# Minibinder substitutions against a Burkholderia DUF3850 protein

A loop phenylalanine flanked by two glycines is the most distinctive residue of this site on the target, a DUF3850 domain-containing protein from Burkholderia. The binder is a 94-residue minibinder. All structures and outcomes here are computed predictions, with no experimental check.

Target sequence: MPAAHDLKCRPEQFDAIEAGRKTFEYRCDDRGYETDDVLVLHRFDPKTLTYTGRKVAVRVLSTLKAGFGLPDGYCVMSIKVIA

Starting binder: PLFDFDADAYFGAYYIDTDDDEPLGMFLFPSKSGYALASVFSDDGVRAYLLDADGYVLDELSEEEFDAALQEIYEERGYEDYYKKFAKLDDYNQ

This is the structural model for those sequences.
Amino acid sequence: MPAAHDLKCRPEQFDAIEAGRKTFEYRCDDRGYETDDVLVLHRFDPKTLTYTGRKVAVRVLSTLKAGFGLPDGYCVMSIKVIA
Amino acid sequence: PLFDFDADAYFGAYYIDTDDDEPLGMFLFPSKSGYALASVFSDDGVRAYLLDADGYVLDELSEEEFDAALQEIYEERGYEDYYKKFAKLDDYNQ
């Protein structure tokens, strides 16, 4: 069953994803991300430890969990903005 | 070319234009010798390529071929520096 994950996203990366300029996510696979999952990205400033109040939802289109130089325990996800 | 890259480019995540509506994501691994490896992510999975210095595809690589070639780049550029940078890219799981 597809899941939804609420995640922090650094402002510059958030802005690129929202604009369609960044079409992937690279993260520690601590949540077991899967194809068809939704990531709800919350714009978060790590310098001030504050949320800006903005969020964007993206769908996971595919995952890579091993190979191609990927460090153990990490995954890459192809993503597409849904809202 | 698949991707026009800077001779000084580091390992990193990039976007490439396609004929599709949306750009694809790519990890780029440039060699000091001028060639590069690229892994391109789509909804169909990952495709891996060897690129010449001008960014043209010389060959499509299997996972095994890509990983072997990438090991050569790690050895030439400093294994731990590449690993640390790769592991820290976009990791905001707090």

Each design is made from the baseline, meaning the best binder so far. Substitutions are always in the binder.

1. F27Y adds a hydroxyl to a ring in the binder's second strand. The starting binder has no reliably modelled position on the target, so F27 has no assignable contacts. The variant is predicted to be affinity-lowering. It cannot be placed reliably either, leaving the result unexplained.

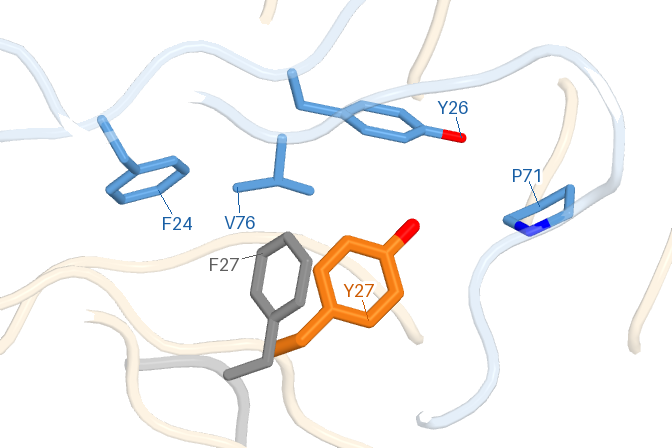
F27Y near target F24, Y26, P71 and V76, with the old side chain gray, the new one orange and target residues blue. The close-ups each come from a single predicted structure, whose polar contacts are dashed; a bond that most other predictions lack is treated as absent in the text.

2. F29L/E63N/D67Y shrinks a second-strand side chain and removes two acids from the first helix, all without known partners. Carrying these substitutions, the binder is expected to attach less firmly. Its placement stays uncertain, and no single change can be blamed.

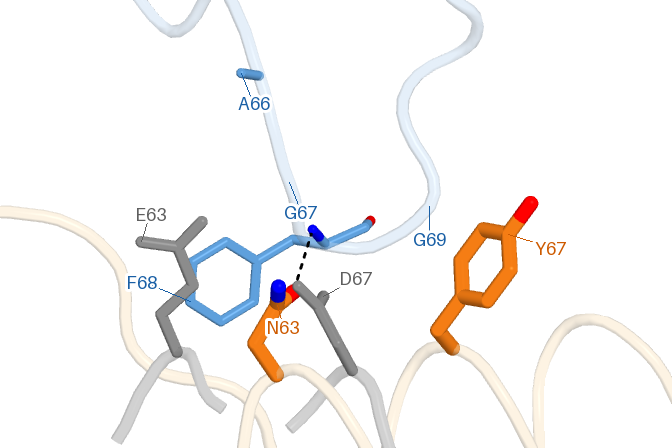
E63N and D67Y beside target A66, G67, F68 and G69.

3. F27V/E63Y/F66G removes rings from the second strand and first helix and swaps a helical acid for tyrosine. The original contacts are again unknown. Next to the baseline, this variant is predicted to bind worse. No dependable binding mode emerges, though glycine may destabilize the helix.

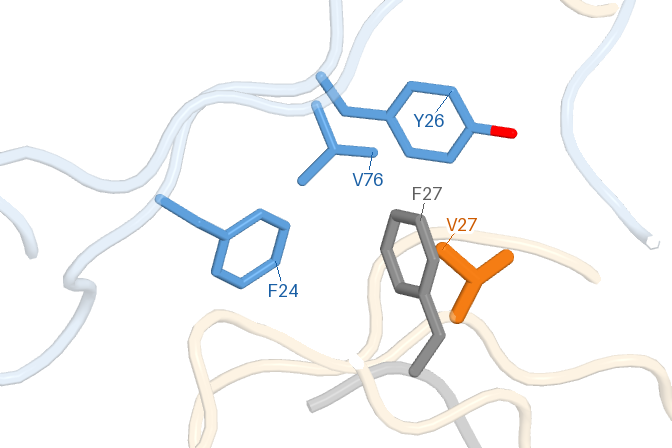
F27V with target F24, Y26 and V76.

4. N93S shortens a polar residue in the binder's tail, which has no established contacts. Against the target, the variant is modelled as performing about on par with the baseline, and it is not kept. S93 rests against target C9 and hydrogen-bonds to target E25, without evident benefit.

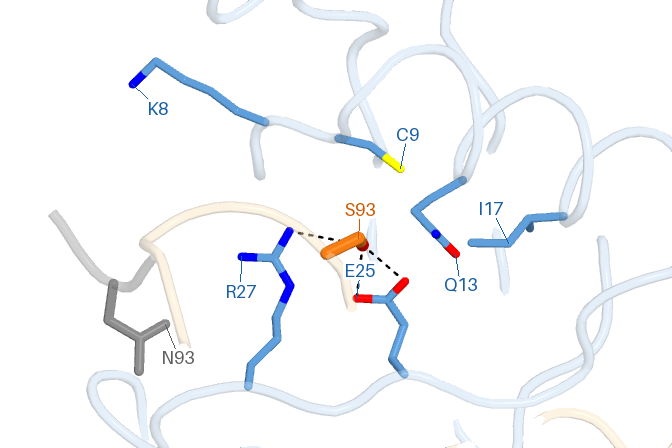
N93S, with the old binder laid onto the new pose, near target K8, C9, E25 and R27.

5. P23V replaces a second-strand proline whose partners are likewise undefined. Predicted affinity increases greatly, and this design becomes the baseline. V23 forms a backbone-to-backbone hydrogen bond with target R21 and packs against target R21 and K22. Proline lacks an amide hydrogen and restricts the backbone, so removing it probably lets the strand pair with the target. Valine also favors strands and suits the nonpolar stems of arginine and lysine.

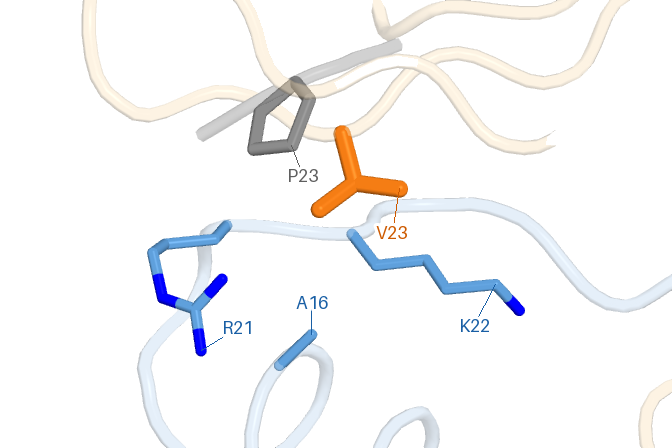
P23V, with the old binder laid onto the new pose, beside target A16, R21 and K22.

6. G25L/D43A/A87V changes three regions. Second-strand G25 grazes target F24, loop residue D43 meets target T23 through packing and a backbone hydrogen bond, and second-helix A87 lies against target Y74. The variant is predicted to be affinity-enhancing and is carried forward. L25 covers target F24 and Y26, V87 reaches target P71 as well as Y74, and A43 keeps the packing but loses the hydrogen bond. Elsewhere, binder Y92 gains target F44, while binder F41 leaves target F24. Burying more nonpolar surface is a plausible cause, although no substitution is isolated.

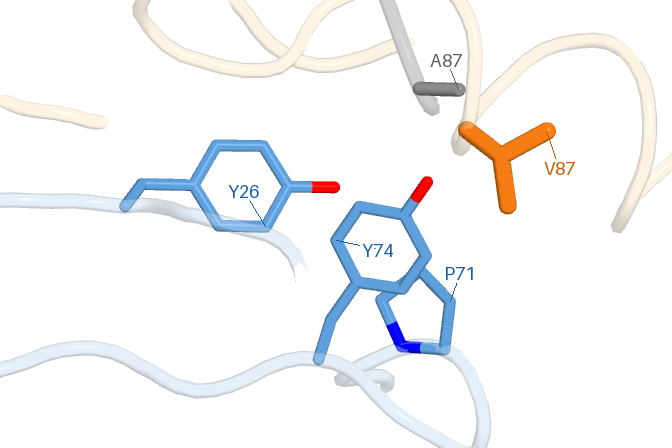
A87V with target Y26, P71 and Y74.

7. D67N/K85A/F86L alters both helices. Binder D67 contacts target G67 and hydrogen-bonds to the backbone of target F68, while K85 has no lasting partner. Binder F86 sits against target P71, its backbone hydrogen-bonded to target Y26. With these substitutions, the binder is expected to attach more firmly, and it becomes the baseline. N67 keeps only the hydrogen bond, A85 stays clear of the target, and L86 preserves the phenylalanine's interactions. Binder Y79 gains a hydrogen bond to the backbone of target D72. The second helix may be seated better, but the contacts do not show which change matters.

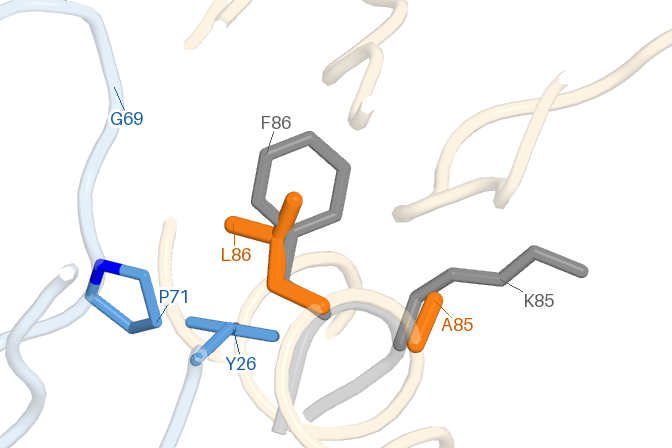
F86L and K85A near target Y26, G69 and P71.

8. A13P puts proline in the first strand, where alanine only brushes target Y26. Compared with the baseline, the variant is computed to bind worse. P13 packs more fully against that tyrosine, so the cost probably lies in proline disturbing the binder's own sheet.

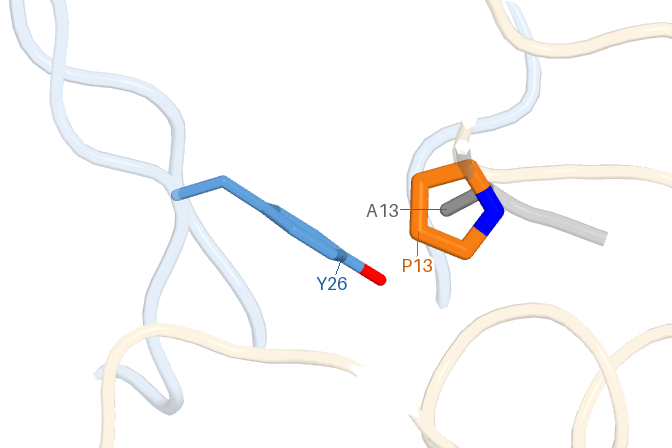
A13P beside target Y26.

9. V23A/L25I/S42D changes the valine lying against target R21 and K22, the leucine over target F24 and Y26, and a loop serine that skims target T23. The design is predicted to perform far worse than the baseline. A23 retains the backbone hydrogen bond but no longer packs against target R21, while I25 and D42 keep their predecessors' contacts. Binder D21 loses its salt bridge to target R21, and binder F27 leaves target G69. A looser hold on the arginine may contribute, though isoleucine's branching or the added charge could also matter.

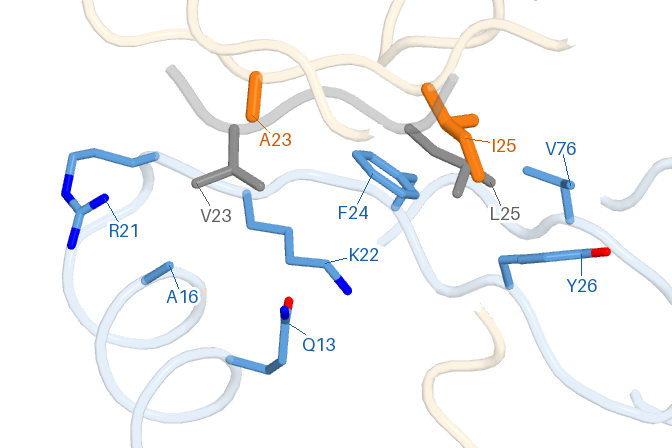
V23A and L25I with target R21, K22, F24 and Y26.

10. D17P/L70A/Y83D replaces first-strand D17 and first-helix L70, which lightly touch target R21 and G69 respectively, along with second-helix Y83. That tyrosine lies on target P71 and D72 and hydrogen-bonds to the latter's backbone. Modelled affinity decreases. P17 and A70 make no stable contact and D83 only grazes target P71, although binder V23 and L25 pick up target F24 and V76 respectively. Trading a ring for an acid near target D72 is a likely cost, as is a proline in the sheet.

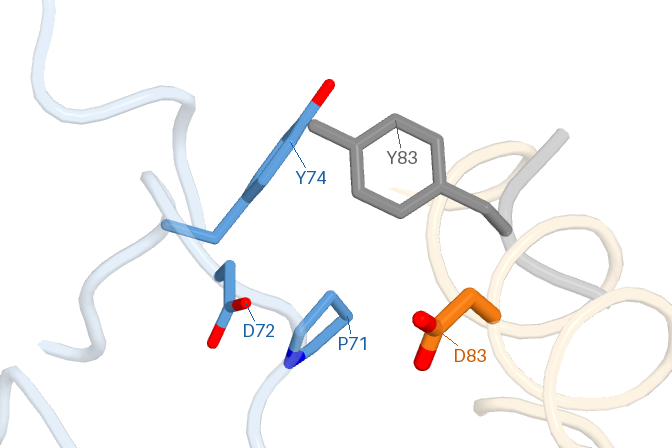
Y83D with target P71, D72 and Y74.

11. V23R/N93W/Q94S changes the valine paired with target R21 and two tail residues. N93 skims target R10 and R27, and Q94 shares a backbone hydrogen bond with target K8. The variant is predicted to be roughly affinity-preserving, so the baseline stays. R23 keeps its backbone pairing and hydrogen-bonds to target Q13, but brings positive charge close to target R21. W93 packs against target K8, R10, F44 and P46, and S94 now bonds to target D30 instead. Binder Y83 loses its hydrogen bond to target D72. Gains and losses may cancel.

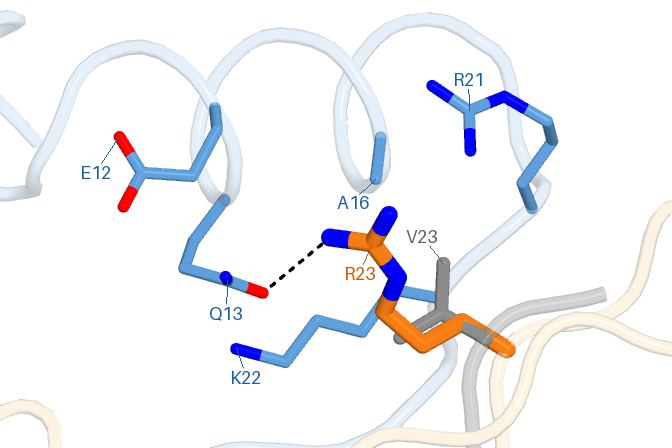
V23R among target E12, Q13, A16, R21 and K22.

12. T18E adds an acid at a first-strand position with no persistent target contact. The binder is expected to attach about as firmly as before, and the substitution is not kept. E18 also finds no partner, while binder D17 takes over from D21 in the salt bridge to target R21, apparently an even exchange.

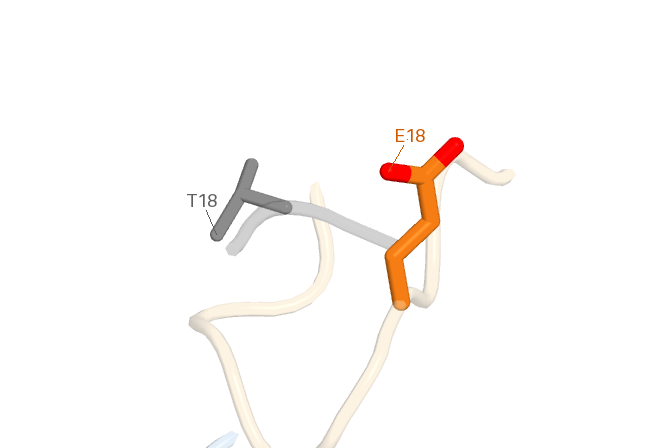
T18E, with the old binder laid onto the new pose and no target residue close enough to draw.

13. L89D puts a charge in the second helix, where leucine brushes target Y26. Next to the baseline, the variant is predicted to bind about equally well, and it is not adopted. D89 makes only glancing contact with target R10, suggesting a peripheral position.

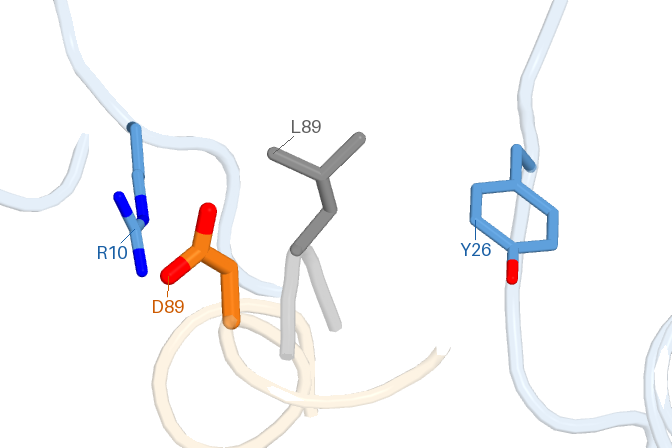
L89D near target R10 and Y26.

14. F27Y is now made in a baseline where F27 packs against target Y26, G69 and L70. The variant is modelled as performing worse than that baseline. Y27 keeps those partners and adds target P71, so the contacts alone do not explain the loss. Burying a hydroxyl without a hydrogen-bond partner may be the penalty.

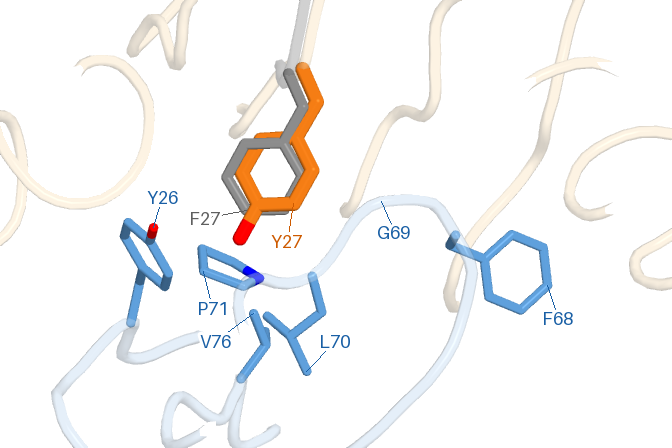
F27Y with target Y26, F68, G69, L70, P71 and V76.

15. D21E lengthens the second-strand acid that packs against target R21 and forms a salt bridge with it. Predicted affinity is roughly maintained, and the baseline is unchanged. E21 keeps the packing without the salt bridge, which suggests that this ion pair contributes little.

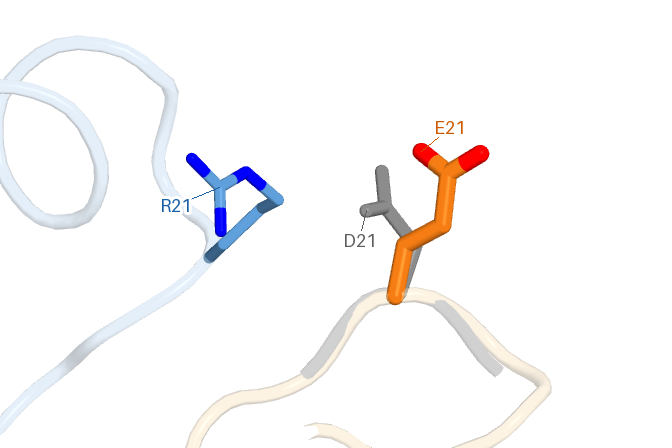
D21E beside target R21.

16. Y79F/Y83M/D91Y replaces both second-helix tyrosines that hydrogen-bond to the backbone of target D72, plus a loop acid that grazes target R10. The variant is predicted to be affinity-lowering. F79 loses steady contact, M83 retains only packing against target P71, and Y91 remains marginal. The lost hydrogen bonds and reduced packing are likely causes, though their effects cannot be separated.

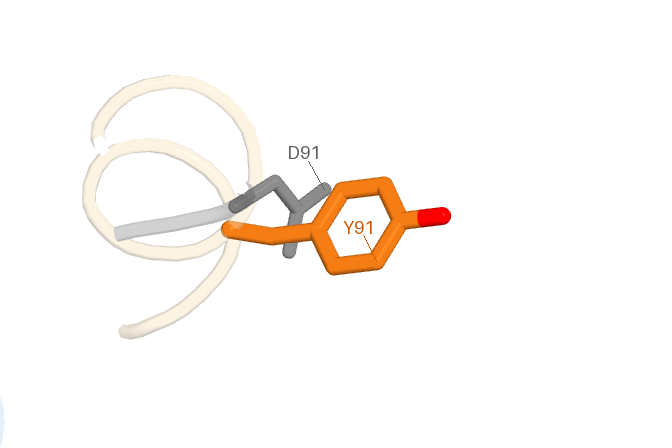
D91Y, with no target residue close enough to draw.

The best binder overall is design 7, which carries P23V/G25L/D43A/D67N/K85A/F86L/A87V. It is predicted to bind far better than the starting binder, and its interface is modelled with confidence.

Final binder: PLFDFDADAYFGAYYIDTDDDEVLLMFLFPSKSGYALASVFSADGVRAYLLDADGYVLDELSEEEFNAALQEIYEERGYEDYYKALVKLDDYNQ

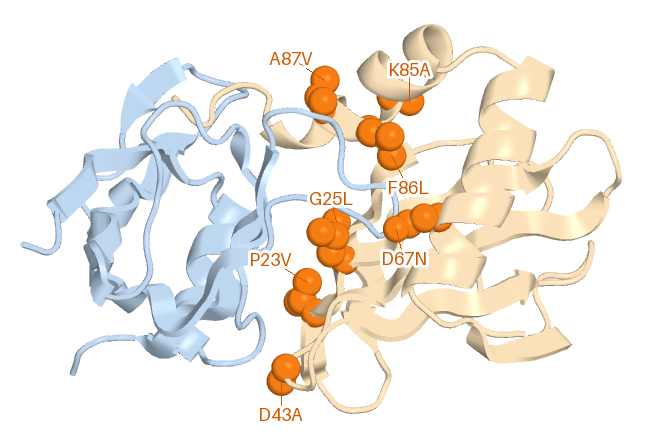
The whole final complex, with the target pale blue, the binder pale orange and side chains that differ from the start as orange spheres.

The predictions favor a binder whose second strand pairs with the backbone of target R21 and lays nonpolar side chains across the neighboring surface. Valine in place of proline at binder position 23 has the clearest support. Leucine at 25, introduced alongside other substitutions, covers target F24 and Y26, and phenylalanine is preferred to tyrosine at 27, against target Y26, G69 and L70.

In the final model, target F68 is surrounded by binder S39, V46, A48, E63 and F66, while the small polar side chains of S39 and N67 hydrogen-bond to its backbone. None of these positions is tested alone. The favored second helix places aliphatic L86 and V87 against target P71 and offers tyrosines at 79 and 83 to the backbone of target D72.

The predictions are largely indifferent to glutamate at binder positions 18 and 21 and to aspartate at 89. They disfavor prolines in the binder's strands, a hydroxyl on the ring at 27, and the tested combinations that shrink V23 or replace Y83.